The target is an HTH CENPB-type domain-containing protein from entelegyne spiders, and the chain used here may be just one domain of it.

Target sequence: MSLTPEEQEIRCVQHWFRNWTQPQRAEFLNLLTEKYSPDTLDLGRNFESLRISSNCPSVFDCQLKQFSLWFDEWSFKGKENLNLKLLEVDRPFVELLYSKINLQNQK

The starting design is an 87-residue minibinder: SLSIQEKAVLIFFEKDRKKALSKLRKLLDEIEGMEDEEYWSAVNFIRAGLNGKFKRVSFDELKKYVDNISDDDVDKIFENGFGIPKQ

Structure prediction before any mutation:
């Protein structure tokens, strides 16, 4: 097996990301930023920003939900690999993500 | 025309589960004939629709399960598609 399941999932998200519109990438950025937020016990119980309950969700809604489920199971190295794969597609996106993450994680 | 992913969403949220199963089988036949990144992307999206039932199993195993499930057991396939609860 040349690719692990995790690597396949990451490449799948890169493929989706490549085809997303700028508004869709903005929503993805919000979700990613939230995933990297420090989790506080007082606020964490309603932590999921992506709650889709619909008779017919969009393809994008399904992609984001699946990404969220995958990301929560990925290793640290897998999450880093995702960021490298996103960088290949949209460097400004990744630079903004890191800026947001750094602000959240400052002491 | 509709993409594979658009067809999949419509199938997984089709109210008539037996109709959905029939359509899913036809969609899997279509995916089987695809190449390279289109194939891989489609397979992973179908796995997502099946909400962990076939996490990281081969397409052949997934297709075999779907082709052989009875109409009486169809709800097992469409439960919480894409991890999205129904309203």
């Amino acid at each position: 097996m040349s690719l692990t399941p995790e690597e396949q999932e990451i490449r799948c998200v890169q493929h989706w990301f490549r085809n997303w519109t700028q508004p869709q990438r903005a929503e993805f950025l919000n979700l990613l930023t939230e995933k990297y937020s420090p989790d506080t016990l007082d606020l964490g119980r309603n932590f999921e920003s992506l709650r889709i309950s619909s008779n017919c969700p969009s393809v994008f809604d399904c992609q984001l939900k699946q990404f969220s489920l995958w990301f929560d199971e990925w290793s640290f190295k897998g999450k880093e690999n995702l960021n490298l794969k996103l960088l290949e597609v949209d460097r400004p996106f990744v630079e903004l993500l890191y800026s947001k993450i750094n602000l959240q994680n400052q002491k | 025309s509709l993409s594979i992913q658009e067809k999949a969403v419509l199938i997984f949220f089709e109210k008539d589960r037996k109709k959905a199963l029939s359509k899913l089988r036809k969609l899997l036949d279509e995916i089987e004939g695809m190449e390279d990144e289109e194939y891989w992307s489609a397979v992973n999206f179908i796995r997502a629709g099946l909400n962990g039932k076939f996490k990281r199993v081969s397409f052949d195993e997934l297709k075999k399960y779907v082709d052989n499930i009875s109409d009486d057991d169809v709800d097992k396939i469409f439960e919480n598609g894409f991890g999205i609860p129904k309203q």

The site on the target comprises a helical stretch around Cys12 and His15, a loop from Ile52 to Ser58, and a helical surface from Val59 to Trp70. The binder lays its first helix across the region around target Val59, bridges the helical stretches with its third helix, and brings its C-terminal loop up to target Cys62. All the structures here, and every gain, loss or neutral effect, are computed estimates rather than measurements. Each mutant is built on, and compared with, the best design so far, called the reference.

The affinity of the Glu6Asp, Val9Met double mutant is estimated to be far lower than that of the starting design. Both original residues sit in the binder's first helix against target Val59, and Val9 also meets target Cys62. The mutant cannot be placed reliably on the target. A shorter acid may lose reach, or methionine may crowd the space that valine fills, but the effects cannot be separated.

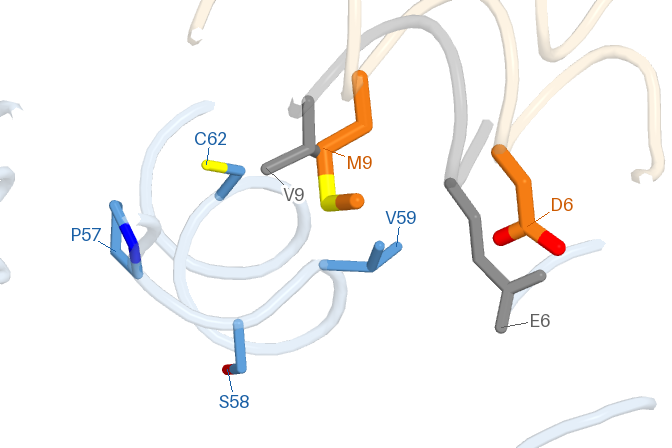
Glu6Asp and Val9Met, with the old side chains in gray, the new ones in orange, and target Pro57, Ser58, Val59 and Cys62 in blue. The close-ups each come from a single predicted structure, whose polar contacts are dashed; a bond that most other predictions lack is treated as absent in the text.

The prediction marks Ala48Glu as strongly affinity-lowering. The alanine, in the third helix, rests its methyl group against target Gln66. With glutamate there is no dependable model of the complex, but a plausible reading is that this close approach leaves too little room for a long, charged side chain.

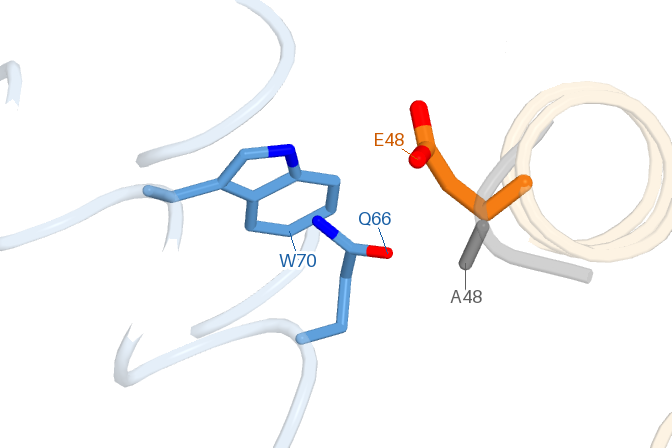
Ala48Glu beside target Gln66 and Trp70.

As for Gln5Val, it greatly weakens predicted affinity. From the first helix, Gln5 lies along target Val59 and hydrogen-bonds to target Gln63. The mutant's binding mode is uncertain, but a valine side chain is shorter and cannot make that bond, so the position probably benefits from both reach and a polar tip.

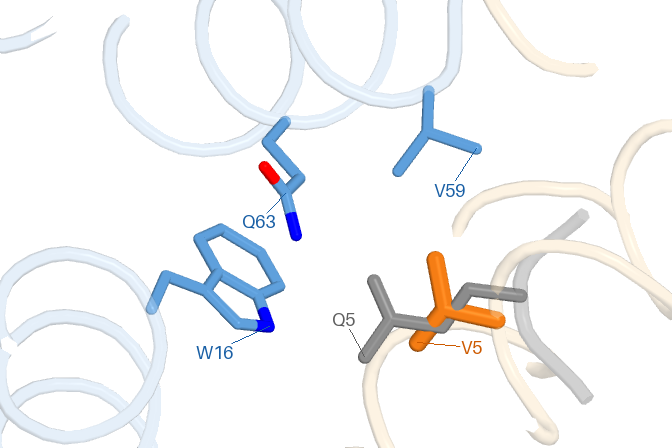
Gln5Val with target Trp16, Val59 and Gln63.

It would seem that Lys86Tyr leaves the computed affinity about where it was. Neither side chain makes a lasting contact with the target from this spot in the C-terminal loop, which fits the indifference to so different a residue. The starting design remains the reference.

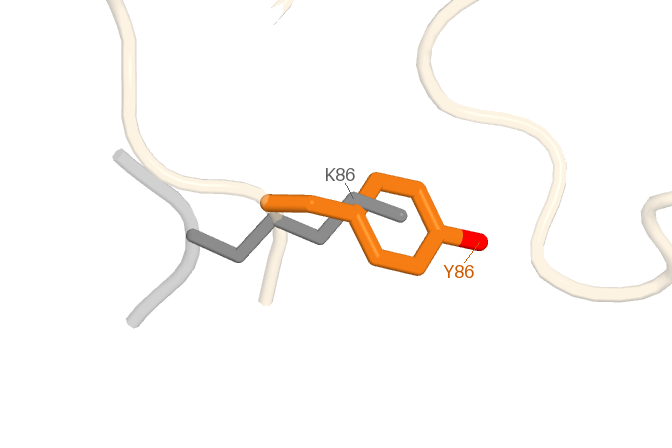
Lys86Tyr, with the old binder laid onto the new pose and no target residue near enough to draw.

For the Gly83Asn mutant, the interface is predicted to bind far better. Glycine, also in the C-terminal loop, only grazes target Lys65 and Leu69, whereas asparagine settles against both. The likely benefit is that a modest side chain covers surface that glycine leaves open, with an amide that can tolerate partial exposure to water. This mutant becomes the reference.

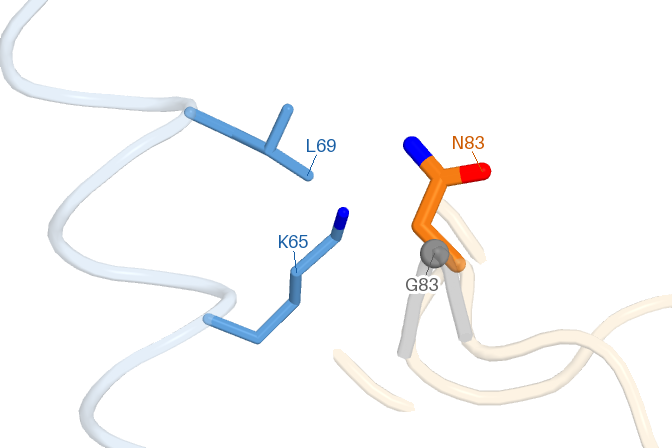
Gly83Asn next to target Lys65 and Leu69.

By the model's reckoning, Glu6Arg together with Ala48Val makes a much weaker binder than the reference. The first replacement reverses a charge beside target Val59, and the second adds a branched side chain against target Gln66. No convincing complex emerges, and either could be responsible. Crowding at binder position 48 would agree with the glutamate result, though valine is not tested alone.

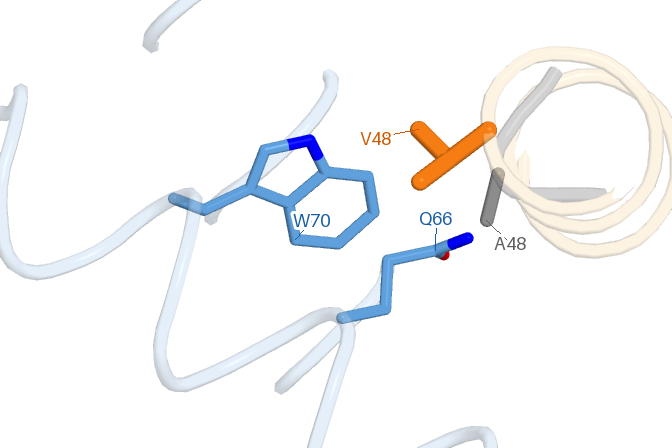
The Ala48Val replacement, with target Gln66 and Trp70.

The Arg47Tyr mutant's affinity is estimated to be far below that of the reference. Arg47 reaches from the third helix to hydrogen-bond with target Gln8, while the mutant has no well-defined position on the target. Losing that bond might matter, but so might fitting a rigid aromatic ring where a flexible, positively charged chain had been.

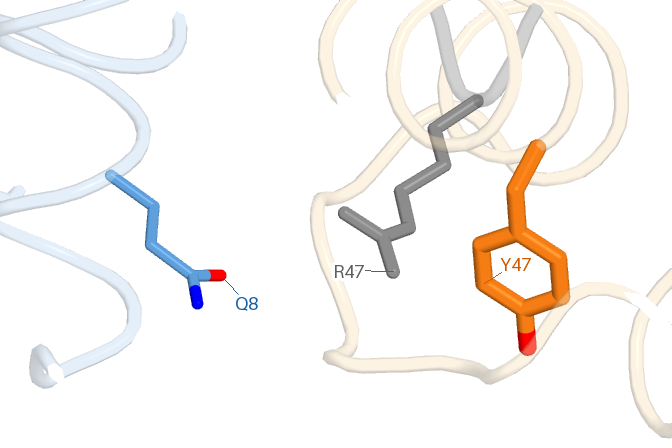
Arg47Tyr near target Gln8.

Ile84Val comes out of the calculation as strongly affinity-lowering. In the reference, this loop isoleucine nestles among target Ile52, Pro57, Cys62 and Lys65, and valine keeps only the contact with Lys65. Although just one carbon smaller, it apparently cannot reach the nonpolar patch where the target's loop meets its helix.

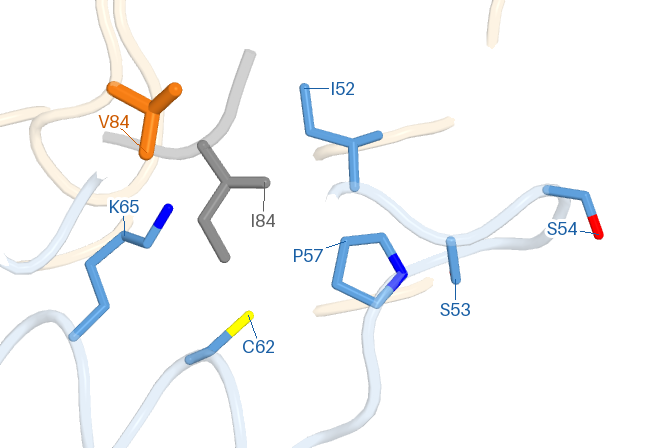
Ile84Val among target Ile52, Pro57, Cys62 and Lys65.

The pairing of Phe45Tyr with Arg56Phe sharply weakens predicted affinity. Phe45 projects from the third helix into the middle of the site, against target Trp16, Val59, Cys62 and Gln63, and Arg56 leans on target Pro5 from a loop. The mutant gives no trustworthy arrangement to inspect. Burying a tyrosine hydroxyl could be costly, but the loss of arginine may contribute as much or more.

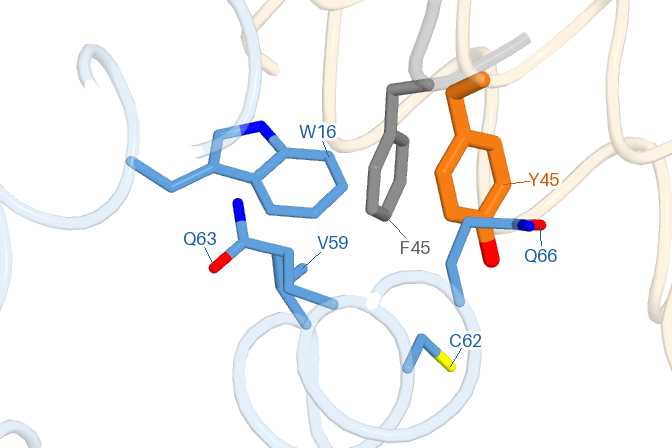
Phe45Tyr with target Trp16, Val59, Cys62, Gln63 and Gln66.

Asn44Arg appears to leave the modelled affinity lower. The asparagine, in the third helix, fits against target Cys12 and Trp70. Arginine keeps Cys12 but gives up Trp70, instead lying against target Gln8 and hydrogen-bonding to it. Binder Glu37 also gains a hydrogen bond to target His15. The compact fit near the tryptophan seems to be worth more than these added polar contacts.

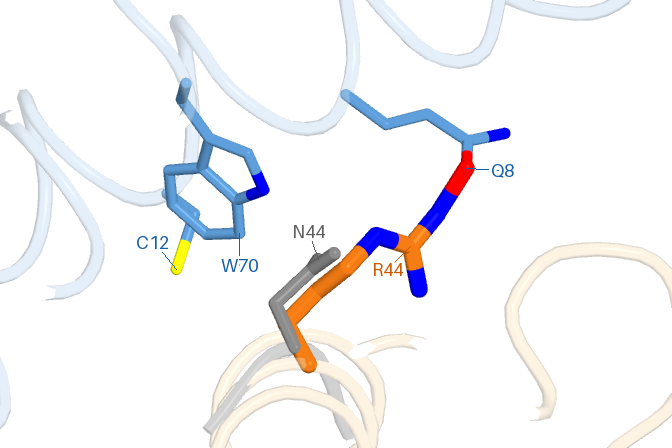
Asn44Arg with target Gln8, Cys12 and Trp70.

With Phe82Thr, the interface is expected to bind far worse. Phe82, in the C-terminal loop, covers target Cys62, and without it the binder finds no reliable placement. Threonine offers much less nonpolar surface, and the ring may also be helping to hold the binder's neighbouring Asn83 and Ile84 in position.

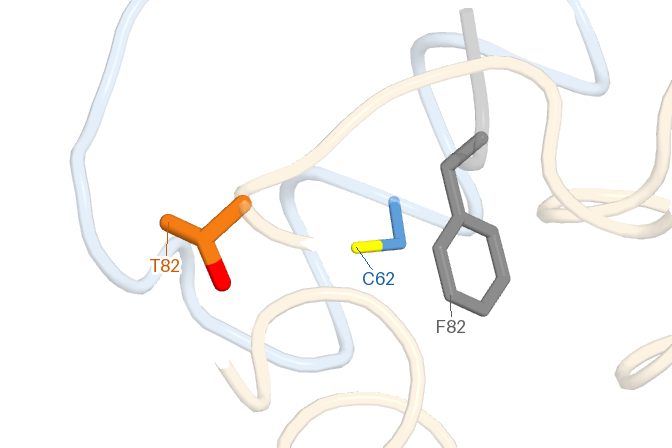
Phe82Thr near target Cys62, with the mutant laid onto the earlier design's pose.

The model rates the mutant carrying Arg47Lys and Gly81Ser a stronger binder than the reference. Lysine in the third helix drops the arginine's hydrogen bond to target Gln8 and makes no persistent contact in its place, while loop position 81 has none before or after. The contacts therefore do not explain the gain, and neither replacement can be credited alone. The bond to Gln8 does look dispensable, suggesting that tyrosine's problem at position 47 lies more in its shape or lack of charge. Both replacements join Asn83 in the reference.

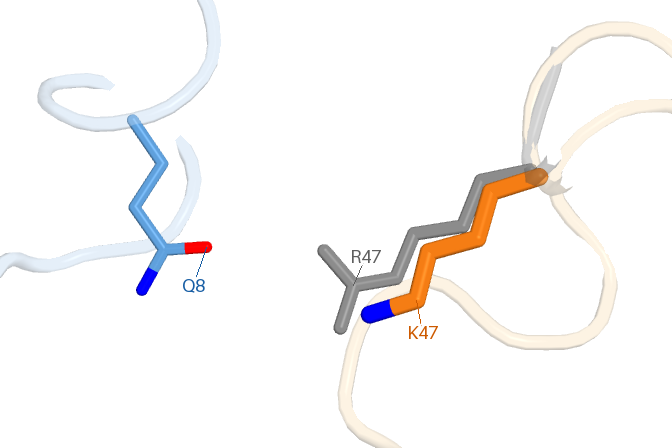
The Arg47Lys replacement beside target Gln8.

Affinity for the Phe82Ser mutant is estimated to be far lower than for this new reference. Again the ring over target Cys62 is removed, and again the complex is poorly defined. Serine and threonine together point to a need for nonpolar bulk here, without showing whether it has to be aromatic.

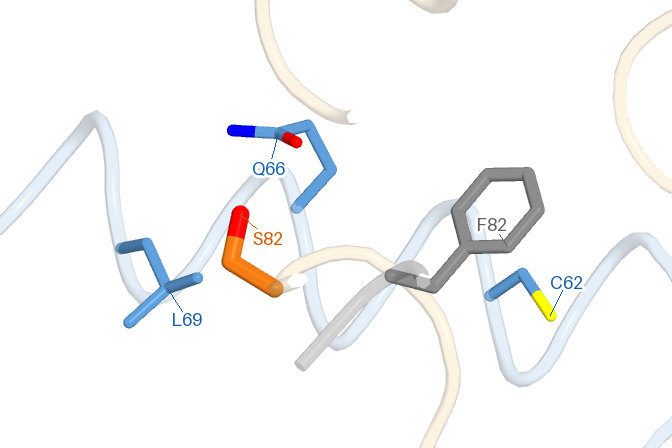
Phe82Ser with target Cys62, Gln66 and Leu69.

Phe54Leu is predicted to be affinity-enhancing. Neither residue at this loop position keeps in touch with the target, but contacts shift elsewhere. Binder Phe13 picks up target Cys56, binder Asn44 regains target Trp70, and binder Arg56 takes over from its neighbour Lys55 in a salt bridge with target Glu9. Meanwhile binder Val9 leaves target Cys62, and the backbone of binder Pro85 loses its hydrogen bond to target Ser53. The effect is presumably indirect, with the smaller side chain letting the binder seat itself a little differently. Leu54 is carried forward.

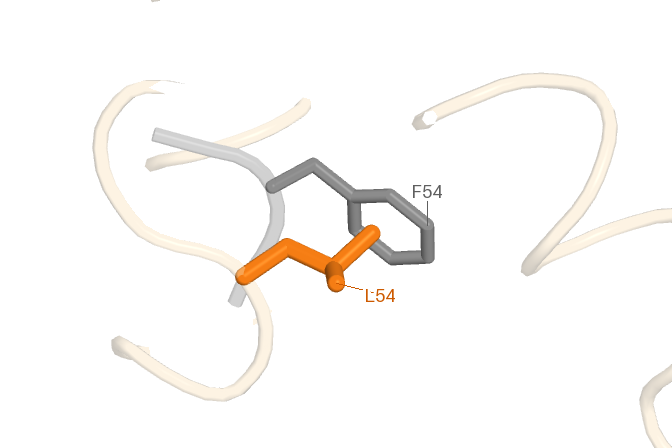
Phe54Leu, with no target residue close enough to be drawn.

Turning to Ile84Lys, the replacement greatly weakens predicted affinity. The loop isoleucine sits among target Ile52, Pro57, Cys62 and Lys65, and the mutant has no dependable binding mode. Lysine would probably bring a charge into a largely nonpolar recess, close to the like charge of target Lys65. With the valine result, this suggests that the position needs both reach and hydrophobicity.

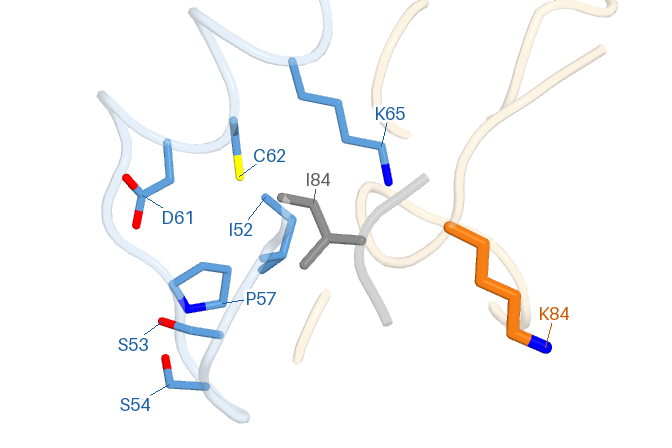
Ile84Lys among target Ile52, Pro57, Asp61, Cys62 and Lys65.

It would seem that Glu37Leu leaves the computed affinity lower. Glu37, in the third helix, lies against target His15, hydrogen-bonds to it, and forms a salt bridge with target Arg18. Leucine retains only the packing against His15. Binder Glu38 now bonds to that histidine, and at target Ser53 a backbone bond from binder Pro85 returns as a bond from binder Gln87 goes. These adjustments apparently fail to make up for the lost carboxylate, and Glu37 stays.

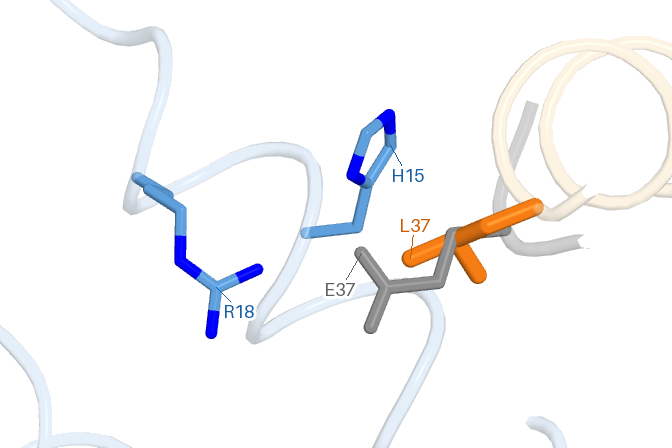
Glu37Leu beside target His15 and Arg18.

The best design overall carries Arg47Lys, Phe54Leu, Gly81Ser and Gly83Asn. It is predicted to bind far better than the starting design, and its interface is modelled with confidence.

Final sequence: SLSIQEKAVLIFFEKDRKKALSKLRKLLDEIEGMEDEEYWSAVNFIKAGLNGKLKRVSFDELKKYVDNISDDDVDKIFENSFNIPKQ

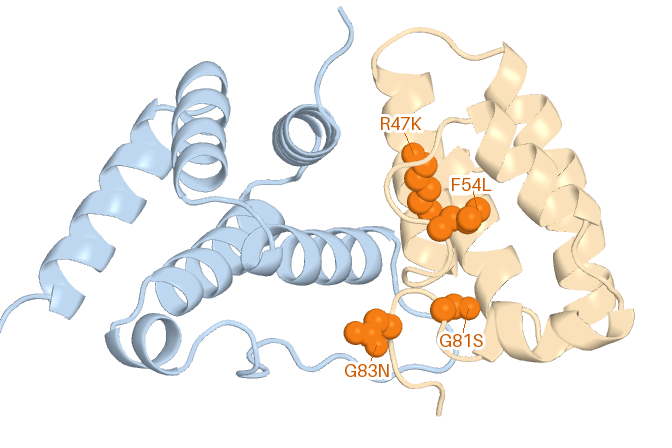
The whole final complex, with the target in pale blue, the binder in pale orange, and side chains that differ from the start as orange spheres.

The predictions favor a binder that covers the target's Pro57, Val59 and Cys62 with closely fitting nonpolar side chains. The clearest preferences are isoleucine at binder position 84 and a large hydrophobic residue such as phenylalanine at 82. Binder Val9 and Phe45 belong to the same core, although each is replaced only alongside another residue. Around that core, the predictions favor particular polar residues on the binder: Gln5 bonding to target Gln63, Glu37 facing target His15 and Arg18, a compact Asn44 by target Cys12 and Trp70, and Asn83 against target Lys65 and Leu69. Position 48 looks best left as alanine, and away from direct contact binder Leu54 is preferred, as is Lys47 together with Ser81. The changes to avoid, on these predictions, are shortening or charging position 84, putting a small polar residue at 82, enlarging 48, placing arginine at 44 or tyrosine at 47, and trading the polar groups at 5 and 37 for plain hydrocarbon.